A nanobody against a cupin domain protein

Our starting design is a nanobody, modelled with its CDR1, CDR2 and framework against a short helix of the target and its CDR3 along a neighbouring strand. The target is a cupin type-2 domain-containing protein from Novosphingobium endophyticum. Every structure and binding change we discuss is a computer prediction, and none has been observed in an experiment.

Target sequence: MPRSDALDFPRGGIQARYIELPKDELLAVYLQQGIPGHDAQGFHRTGTLDLVLLLEGRLRLLLDEGEVVLEPGDVVVQRDTNHAWRAGDDPARCFVVVSRPEDLP

Starting nanobody: QVQLQESGGGLVQAGGSLRLSCAASGTNFIFDAMGWYRQAPGKERELVAGINNNGGTAYADSVKSRFTISRDNAKNTVYLQMNSLKPEDTAVYYCAAIEGDYFYDTYWGQGTQVTVSS

Structure prediction before any mutation:
């Protein structure tokens, strides 16, 4: 089944899933094509609250001011920020919970 | 439900060529980027080549000018043409694909063995 339903649930709803973010080299190929809503470095906003648990690999959450570095077992909550993800040299396997709160755009 | 199936691997003498194919099934969407990784015994999996929907590509330095990635979106298939093969190209080759505007989720194939004899 396509994953197009990641953001097509009602406000107040929650989705949870496992994902694997690509290593930076493949992500760069993806970003070269110019993704609507993203800048050249992959910064974007989603109108969501994202809980991200890192299971395997390394992961950085880049923000307008600074970054958060995750090790396996760490959790971060992204609250509708302008952000970008970086897995570095290896893919990062995560469990994510995504919410569309009533009070976000 | 999404499946990536590699084919075209095998045994080849140094200096020879192989063409790998990776067909995607179980989805109605064209992947935003596809690529080939390889993993030799005792080594980490490395990106060999990637291609996006607009024809943008990237290659590992070790394979530049010898390997060419291409895609046929009508067939939902990515190809890796490997020329001038060397014993150090021996590895399991994996197809990878990225899907989605909001999650950069990655799908993997089962892998196909490429063995280059001297």
């Amino acid at each position: 089944m396509p994953r197009s339903d990641a953001l097509d649930f009602p406000r107040g709803g929650i989705q949870a899933r496992y994902i694997e973010l690509p290593k930076d080299e493949l992500l760069a190929v993806y970003l070269q094509q110019g993704i609507p809503g993203h800048d050249a470095q992959g910064f974007h906003r989603t109108g969501t609250l994202d809980l991200v648990l890192l299971l395997e690999g390394r992961l950085r959450l880049l923000l307008d001011e600074g970054e958060v570095v995750l090790e396996p077992g760490d959790v971060v909550v992204q609250r509708d920020t302008n952000h970008a993800w970086r897995a570095g040299d290896d893919p990062a396997r995560c469990f994510v919970v995504v919410s569309r709160p009533e009070d976000l755009p | 439900q999404v499946q990536l199936q590699e084919s075209g691997g095998g045994l080849v003498q140094a200096g020879g060529s192989l063409r790998l194919s990776c067909a995607a099934s179980g989805t109605n969407f064209i992947f935003d980027a596809m690529g080939w990784y390889r993993q030799a015994p005792g080594k980490e999996r490395e990106l060999v080549a990637g291609i996006n929907n607009n024809g943008g590509t990237a290659y590992a330095d070790s394979v530049k000018s010898r390997f060419t990635i291409s895609r046929d979106n009508a067939k939902n298939t990515v190809y890796l043409q490997m020329n001038s093969l060397k014993p150090e190209d021996t590895a399991v080759y994996y197809c990878a694909a990225i899907e989605g505007d909001y999650f950069y989720d990655t799908y993997w194939g089962q892998g196909t063995q490429v063995t280059v004899s001297s």

Numbering is sequential along each chain, with no antibody scheme, and residues are the nanobody's unless assigned to the target. On the helix, Ile98 and Tyr104 rest against target Pro22 and Tyr30, while Asn52, Asn53 and Asn54 hydrogen-bond around target Val29 and Gln33. On the strand, Phe103 covers target Ile19, and Thr106 pairs backbone to backbone with target Glu20. We compare each mutant with the best design so far, initially this one.

1. We begin with Gly100→Ser and Tyr104→Trp, which give a large predicted loss and no reliable pose. In the parent, Gly100 grazes target Tyr30, while Tyr104 lies among target Pro22, Leu27 and Tyr30 and hydrogen-bonds to target His38. Both substitutions add bulk, so either could crowd this region.

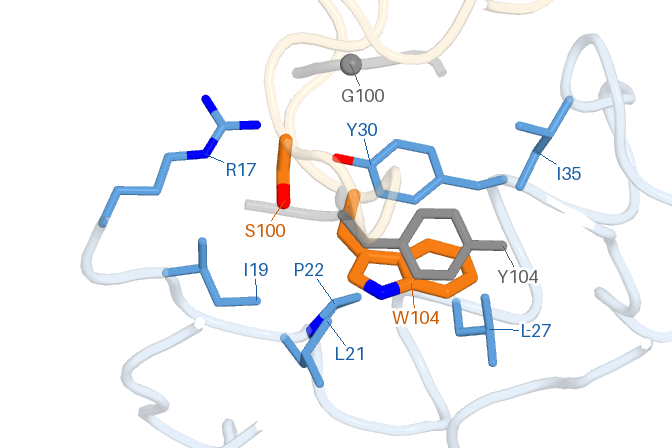
Gly100→Ser and Tyr104→Trp near target Pro22, Leu27 and Tyr30, with old side chains gray, new ones orange and target residues blue. Only one of the repeated predictions is pictured each time, with dashes for its possible hydrogen bonds; the text counts only contacts that most of the models share.

2. Gly56→Phe, in CDR2, is predicted to improve binding. Glycine only brushes target Val29 and Gln32, whereas the ring settles against both, plausibly covering exposed helix surface. Elsewhere, Asn52 gains a hydrogen bond to target Gln32 and Asp105 a salt bridge with target Arg17. This mutant becomes the best design so far.

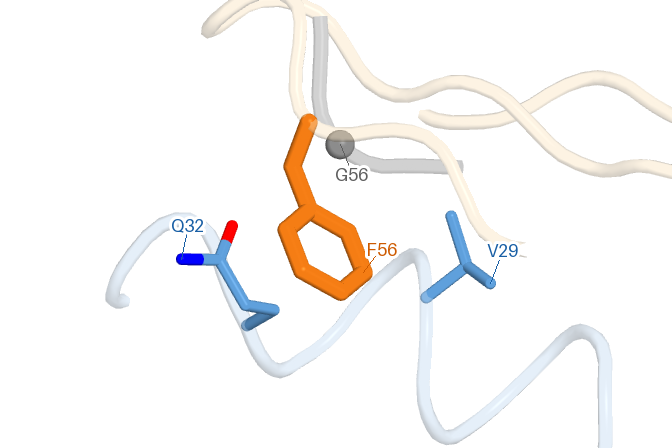
Gly56→Phe beside target Val29 and Gln32.

3. With Gly35→Val and Asn54→Gly, the design ranks far lower. Val35 reaches target Leu26 and Val29, but Tyr37 loses its contact with that same leucine. Gly54 bonds to target Gln33 through its own backbone, without asparagine's side-chain contacts. The valine may be wedging the surfaces apart, or the asparagine may be missed.

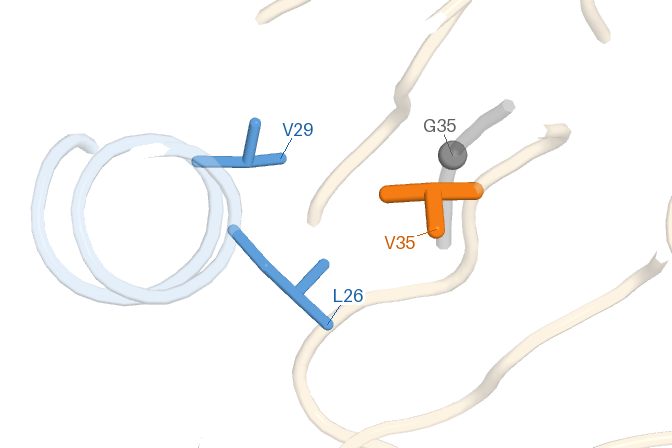
Gly35→Val beside target Leu26 and Val29.

4. Ile98→Asp is expected to reduce affinity sharply, and the model cannot place the mutant with confidence. Isoleucine nestles against target Pro22, Leu26 and Tyr30. A carboxylate on that largely nonpolar patch would probably shed its water without finding a compensating charge.

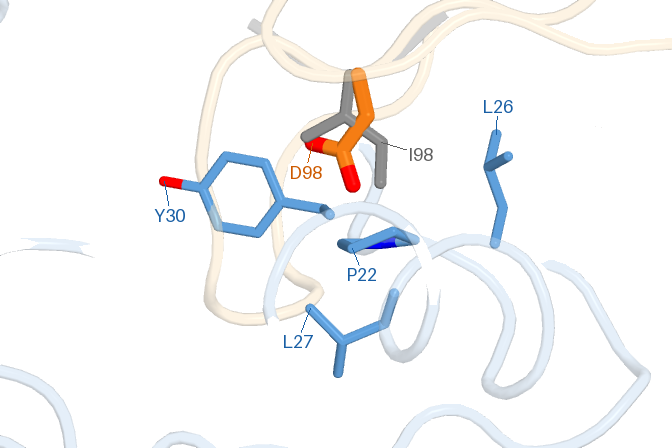
Ile98→Asp, laid onto the earlier pose, with target Pro22, Leu26, Leu27 and Tyr30.

5. Asn52→Leu is predicted to impair binding severely, leaving the pose uncertain. Asparagine hydrogen-bonds to target Gln32 and to the backbone of target Val29. Leucine is similar in size but can make neither bond, which suggests that this site needs the polar group.

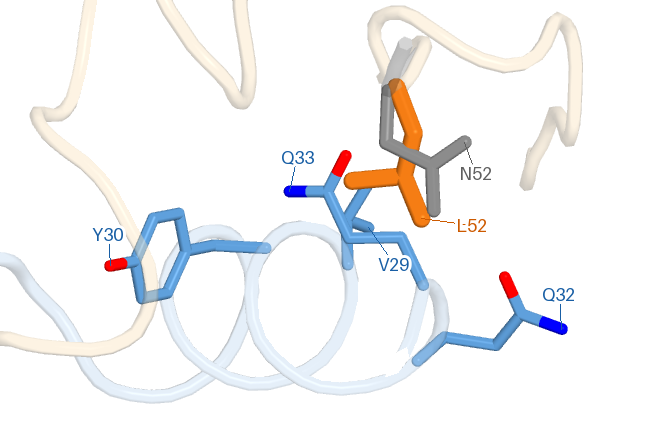
Asn52→Leu, laid onto the earlier pose, with target Val29, Tyr30, Gln32 and Gln33.

6. Combining Gly50→Met, Gly100→Ser and Phe103→Asn brings a large predicted loss, with no trustworthy complex. Gly50 sits by target Leu26 and Val29, Gly100 bonds through its backbone to target Arg3, and Phe103 covers target Ile19, Val96 and Val98. Crowding at either glycine, or a polar amide on that hydrophobic patch, could be responsible.

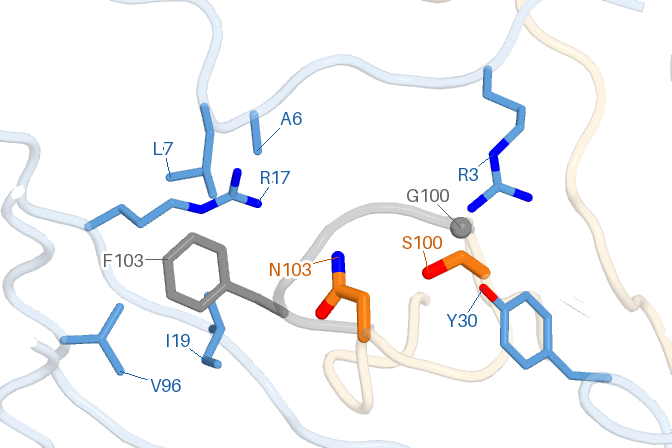
Phe103→Asn and Gly100→Ser, laid onto the earlier pose, near target Arg3, Ile19, Tyr30 and Val96.

7. The mutant carrying Gly35→Leu and Asp101→Gln ranks much lower and has no dependable pose. Glutamine cannot keep the salt bridge from Asp101 to target Arg17. However, this is also another attempt at a larger side chain facing target Leu26 from position 35, so crowding alone might account for the result.

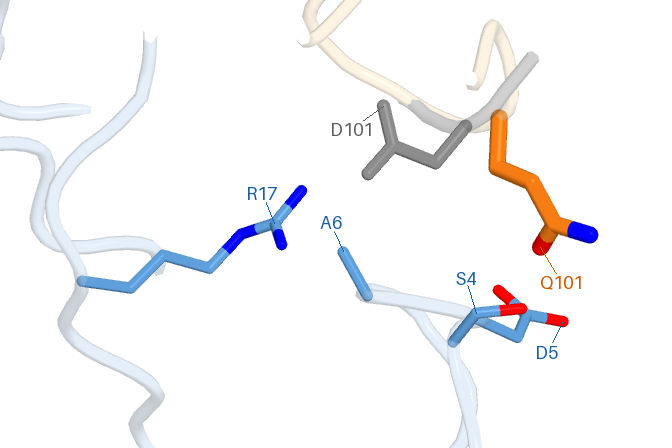
Asp101→Gln near target Ser4, Asp5, Ala6 and Arg17.

8. Ile51→Val, Asn52→Val and Thr106→Ile together are predicted to diminish binding greatly, and the docking is unresolved. Ile51 has only a glancing contact with target Val29. The others remove hydrogen-bonding side chains, Asn52 from the helix and Thr106 from the backbone of target Glu20. The result agrees with mutant 5, though it isolates nothing.

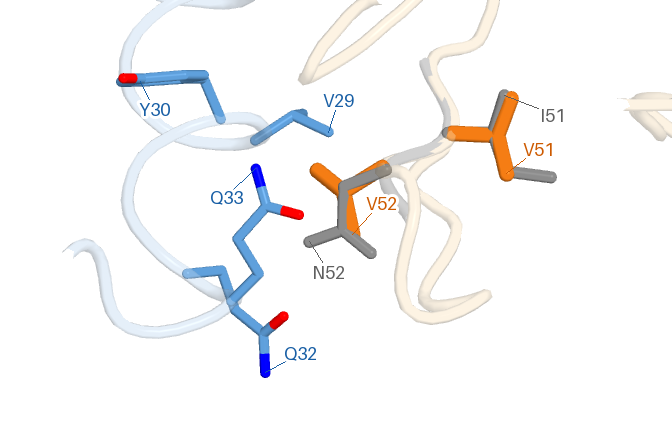
Asn52→Val and Ile51→Val, laid onto the earlier pose, with target Val29, Tyr30, Gln32 and Gln33.

9. Gly50→Asp on its own produces a large predicted loss, and no convincing pose emerges. Glycine hardly contacts target Leu26 and Val29, but a light contact need not mean spare room. Aspartate brings bulk and charge toward these nonpolar residues, and limited space would also fit the methionine in mutant 6.

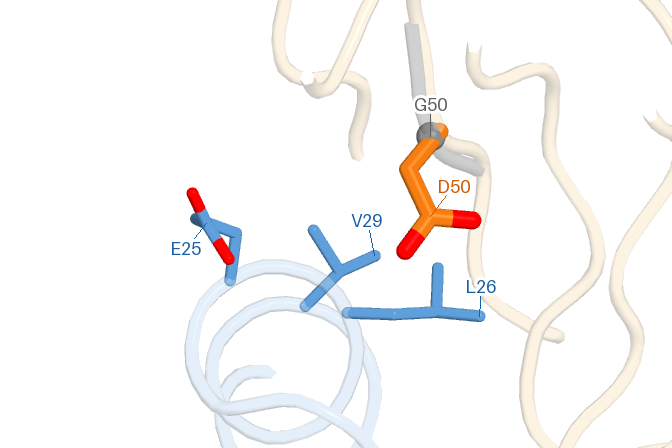
Gly50→Asp, laid onto the earlier pose, with target Glu25, Leu26 and Val29.

10. Phe56→Asn, Asp101→Leu and Thr106→Asn are expected to reduce affinity substantially, with the binding mode in doubt. The mutant gives up the ring on target Val29 and Gln32, the charge paired with target Arg17, and the hydroxyl bonded to the backbone of target Glu20. We cannot apportion the cost.

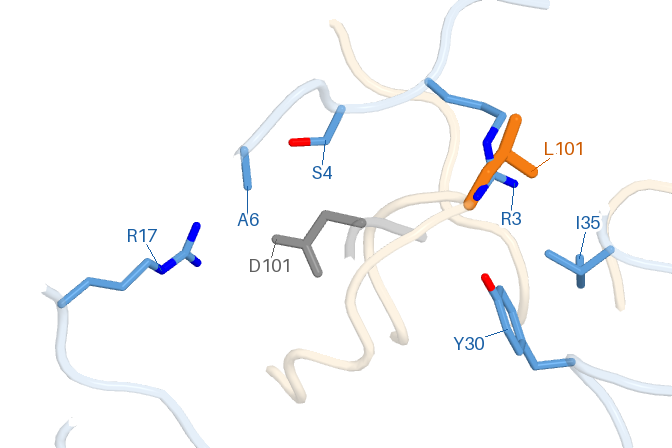
Asp101→Leu, laid onto the earlier pose, near target Arg3, Ala6, Arg17 and Ile35.

11. Asp101→Thr, Phe103→Leu and Asp105→Asn yield a predicted gain. Leu103 keeps the phenylalanine's contacts, including target Ile19, Val96 and Val98, and Asn105 still bonds to the backbone of target Glu20. Thr101 only skims the target. Both aspartates' salt bridges to target Arg17 disappear, as does the bond from Tyr104 to target His38, so these appear dispensable. Tyr104 regains contact with target Leu27, but the contacts do not clearly explain the gain. We carry all three substitutions forward.

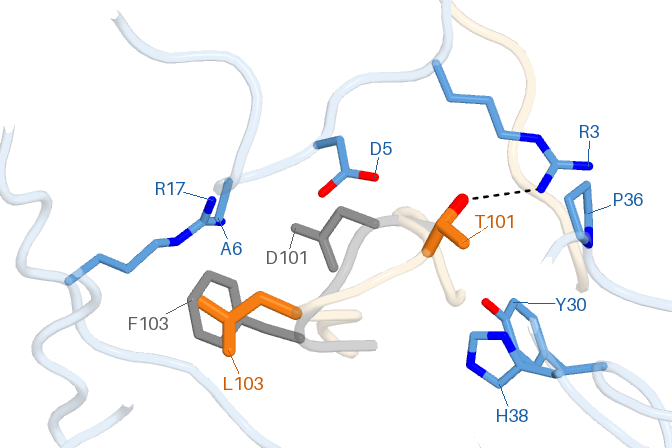
Phe103→Leu and Asp101→Thr near target Asp5, Ala6, Arg17 and His38.

12. With Asn54→Lys and Ala58→Ile, the design ranks lower. Lysine keeps asparagine's contacts with target Gln33, and isoleucine reaches target Glu25 and Val29, where alanine only grazes the valine. Trp108 loses contact with target Lys23, but there is no obvious cause here. Touching more of the target does not guarantee a better prediction.

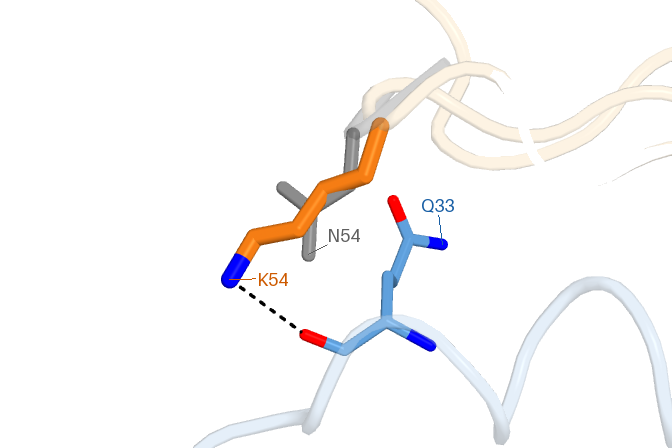
Asn54→Lys beside target Gln33.

13. Ala33→Leu with Tyr104→Lys is predicted to impair binding badly, and the model finds no secure placement. Ala33 already meets target Tyr30, so leucine may not fit. Lysine, meanwhile, puts a flexible, charged chain where a ring lies against target Leu21, Pro22, Leu27 and Tyr30.

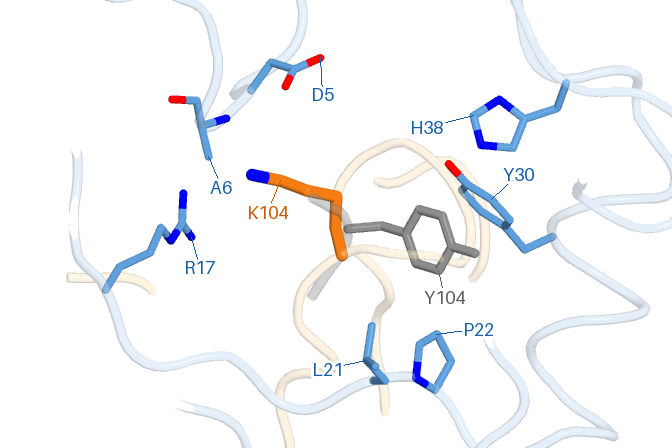
Tyr104→Lys, laid onto the earlier pose, near target Leu21, Pro22, Tyr30 and His38.

14. Asn53→Thr and Asn105→Ser are predicted to boost binding. Thr53 keeps its backbone hydrogen bond to target Gln33 and adds one from its side chain. Ser105 preserves the contacts with target Ile19 and Glu20. Asp32 now reaches target Ile35, and Ala33 meets target Leu26 and Val29, suggesting a snugger fit to which either substitution may contribute. This is now the best design so far.

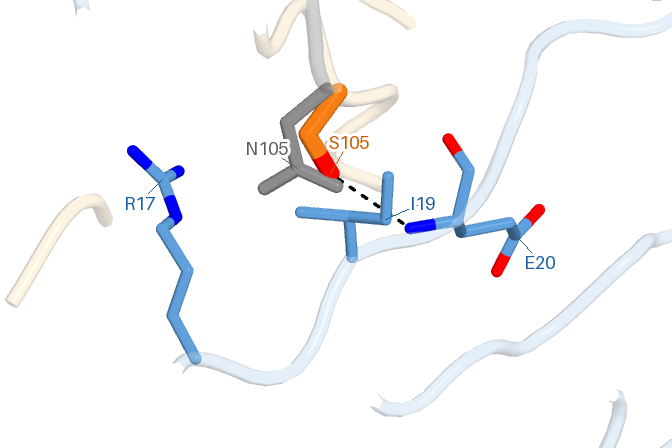
Asn105→Ser beside target Arg17, Ile19 and Glu20.

15. Phe56→Gly, restoring the starting residue, causes a large predicted loss. The contacts with target Val29 and Gln32 give way to a faint touch on target Gln33. The pose shifts, pulling Asp32 off target Tyr30 and Ala33 off target Leu26, and a new salt bridge from Glu99 to target Arg17 does not compensate. The ring appears to help hold the whole nanobody in position.

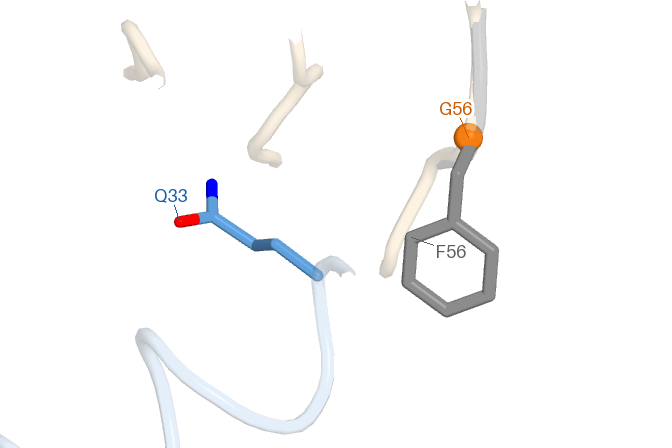
Phe56→Gly beside target Gln33, with the old binder laid onto the new pose.

16. The mutant with Gly100→Leu and Tyr102→Phe ranks far lower, and its pose is unreliable. Gly100 now bonds through its backbone to target Tyr30, a close approach that leucine could obstruct. Tyr102 lies against target Asp5, Leu7 and Thr46, where its hydroxyl may suit the partly polar surroundings.

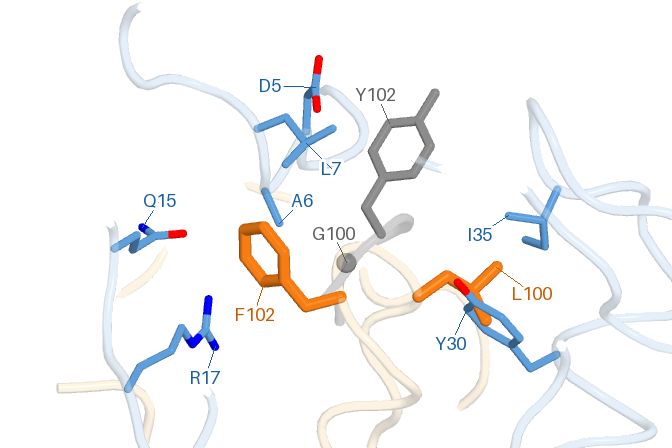
Tyr102→Phe and Gly100→Leu, laid onto the earlier pose, near target Asp5, Leu7, Tyr30 and Ile35.

17. Phe29→Gln, Phe56→Gln and Ala96→Ile are expected to reduce affinity steeply, with no well-defined complex. One lost ring covers target Pro2, Arg3 and Ser4, and the other covers target Val29 and Gln32. Isoleucine also adds bulk near target Leu26. Given mutant 15, losing Phe56 might be enough by itself.

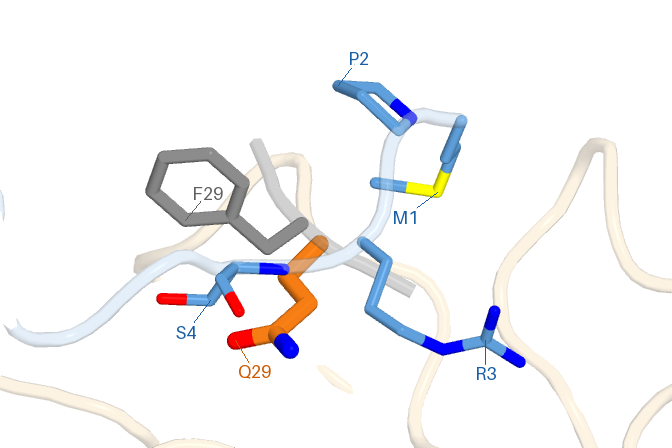
Phe29→Gln, laid onto the earlier pose, with target Met1, Pro2, Arg3 and Ser4.

18. Gly100→Trp is predicted to diminish binding drastically, and no credible pose is found. With the backbone here bonded to target Tyr30, there is probably no room for an indole. Glycine may also permit a loop shape that other residues resist, which would fit the serine and leucine mutants too.

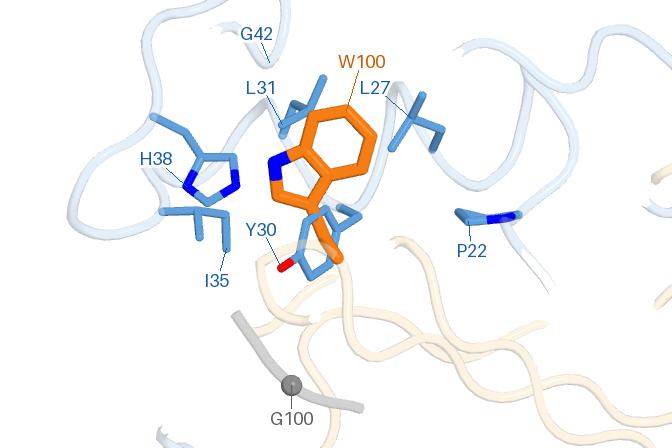
Gly100→Trp, laid onto the earlier pose, near target Leu27, Tyr30, Ile35 and His38.

19. Tyr102→Phe, Ser105→Ala and Thr106→Asp give a large predicted loss and an uncertain pose. Each removes a hydroxyl, and those of Ser105 and Thr106 bond to the backbone of target Glu20. Aspartate also brings a negative charge close to that glutamate. Any of these could contribute.

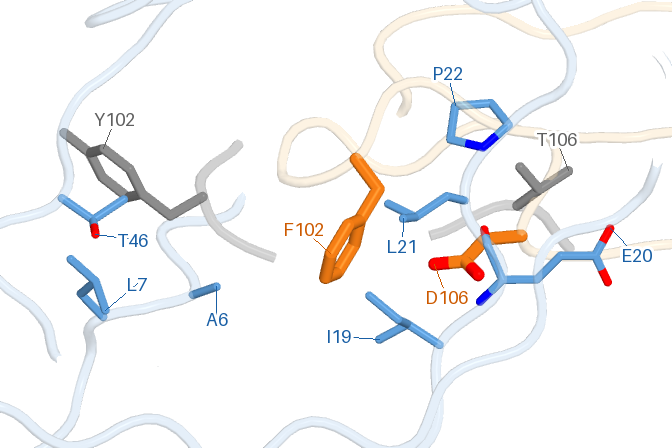
Tyr102→Phe and Thr106→Asp, laid onto the earlier pose, near target Leu7, Ile19, Glu20 and Thr46.

The best design overall is mutant 14, which differs from the start by Asn53→Thr, Gly56→Phe, Asp101→Thr, Phe103→Leu and Asp105→Ser. It ranks far higher than the starting nanobody, and its interface is predicted with confidence.

Final nanobody: QVQLQESGGGLVQAGGSLRLSCAASGTNFIFDAMGWYRQAPGKERELVAGINTNGFTAYADSVKSRFTISRDNAKNTVYLQMNSLKPEDTAVYYCAAIEGTYLYSTYWGQGTQVTVSS

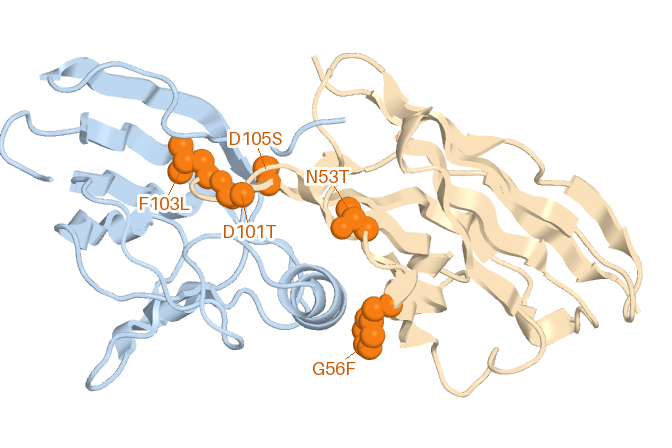
The final complex, with the target pale blue, the nanobody pale orange and side chains that differ from the start as orange spheres.

So what does this target want? The clearest evidence, from single substitutions, concerns its helix. The predictions favor a hydrophobic side chain at position 98 against target Pro22, Leu26 and Tyr30, and phenylalanine at 56 over target Val29 and Gln32. They also favor hydrogen-bonding asparagine at 52, and glycine at 50 and 100.

The remaining preferences come from combined substitutions and are less certain. The predictions favor small residues at 33 and 35, tyrosine at 102 and 104, and a hydrophobic residue at 103 near target Val98. Small hydroxyl-bearing side chains suit position 53, by target Gln33, and positions 105 and 106, along the backbone of target Glu20. Negative charges at 101 and 105 appear unnecessary.

Above all, the predictions argue against burying charge on the helix's nonpolar face, stripping away the polar groups that bond to the target's backbone, and treating every interface glycine as a space to fill.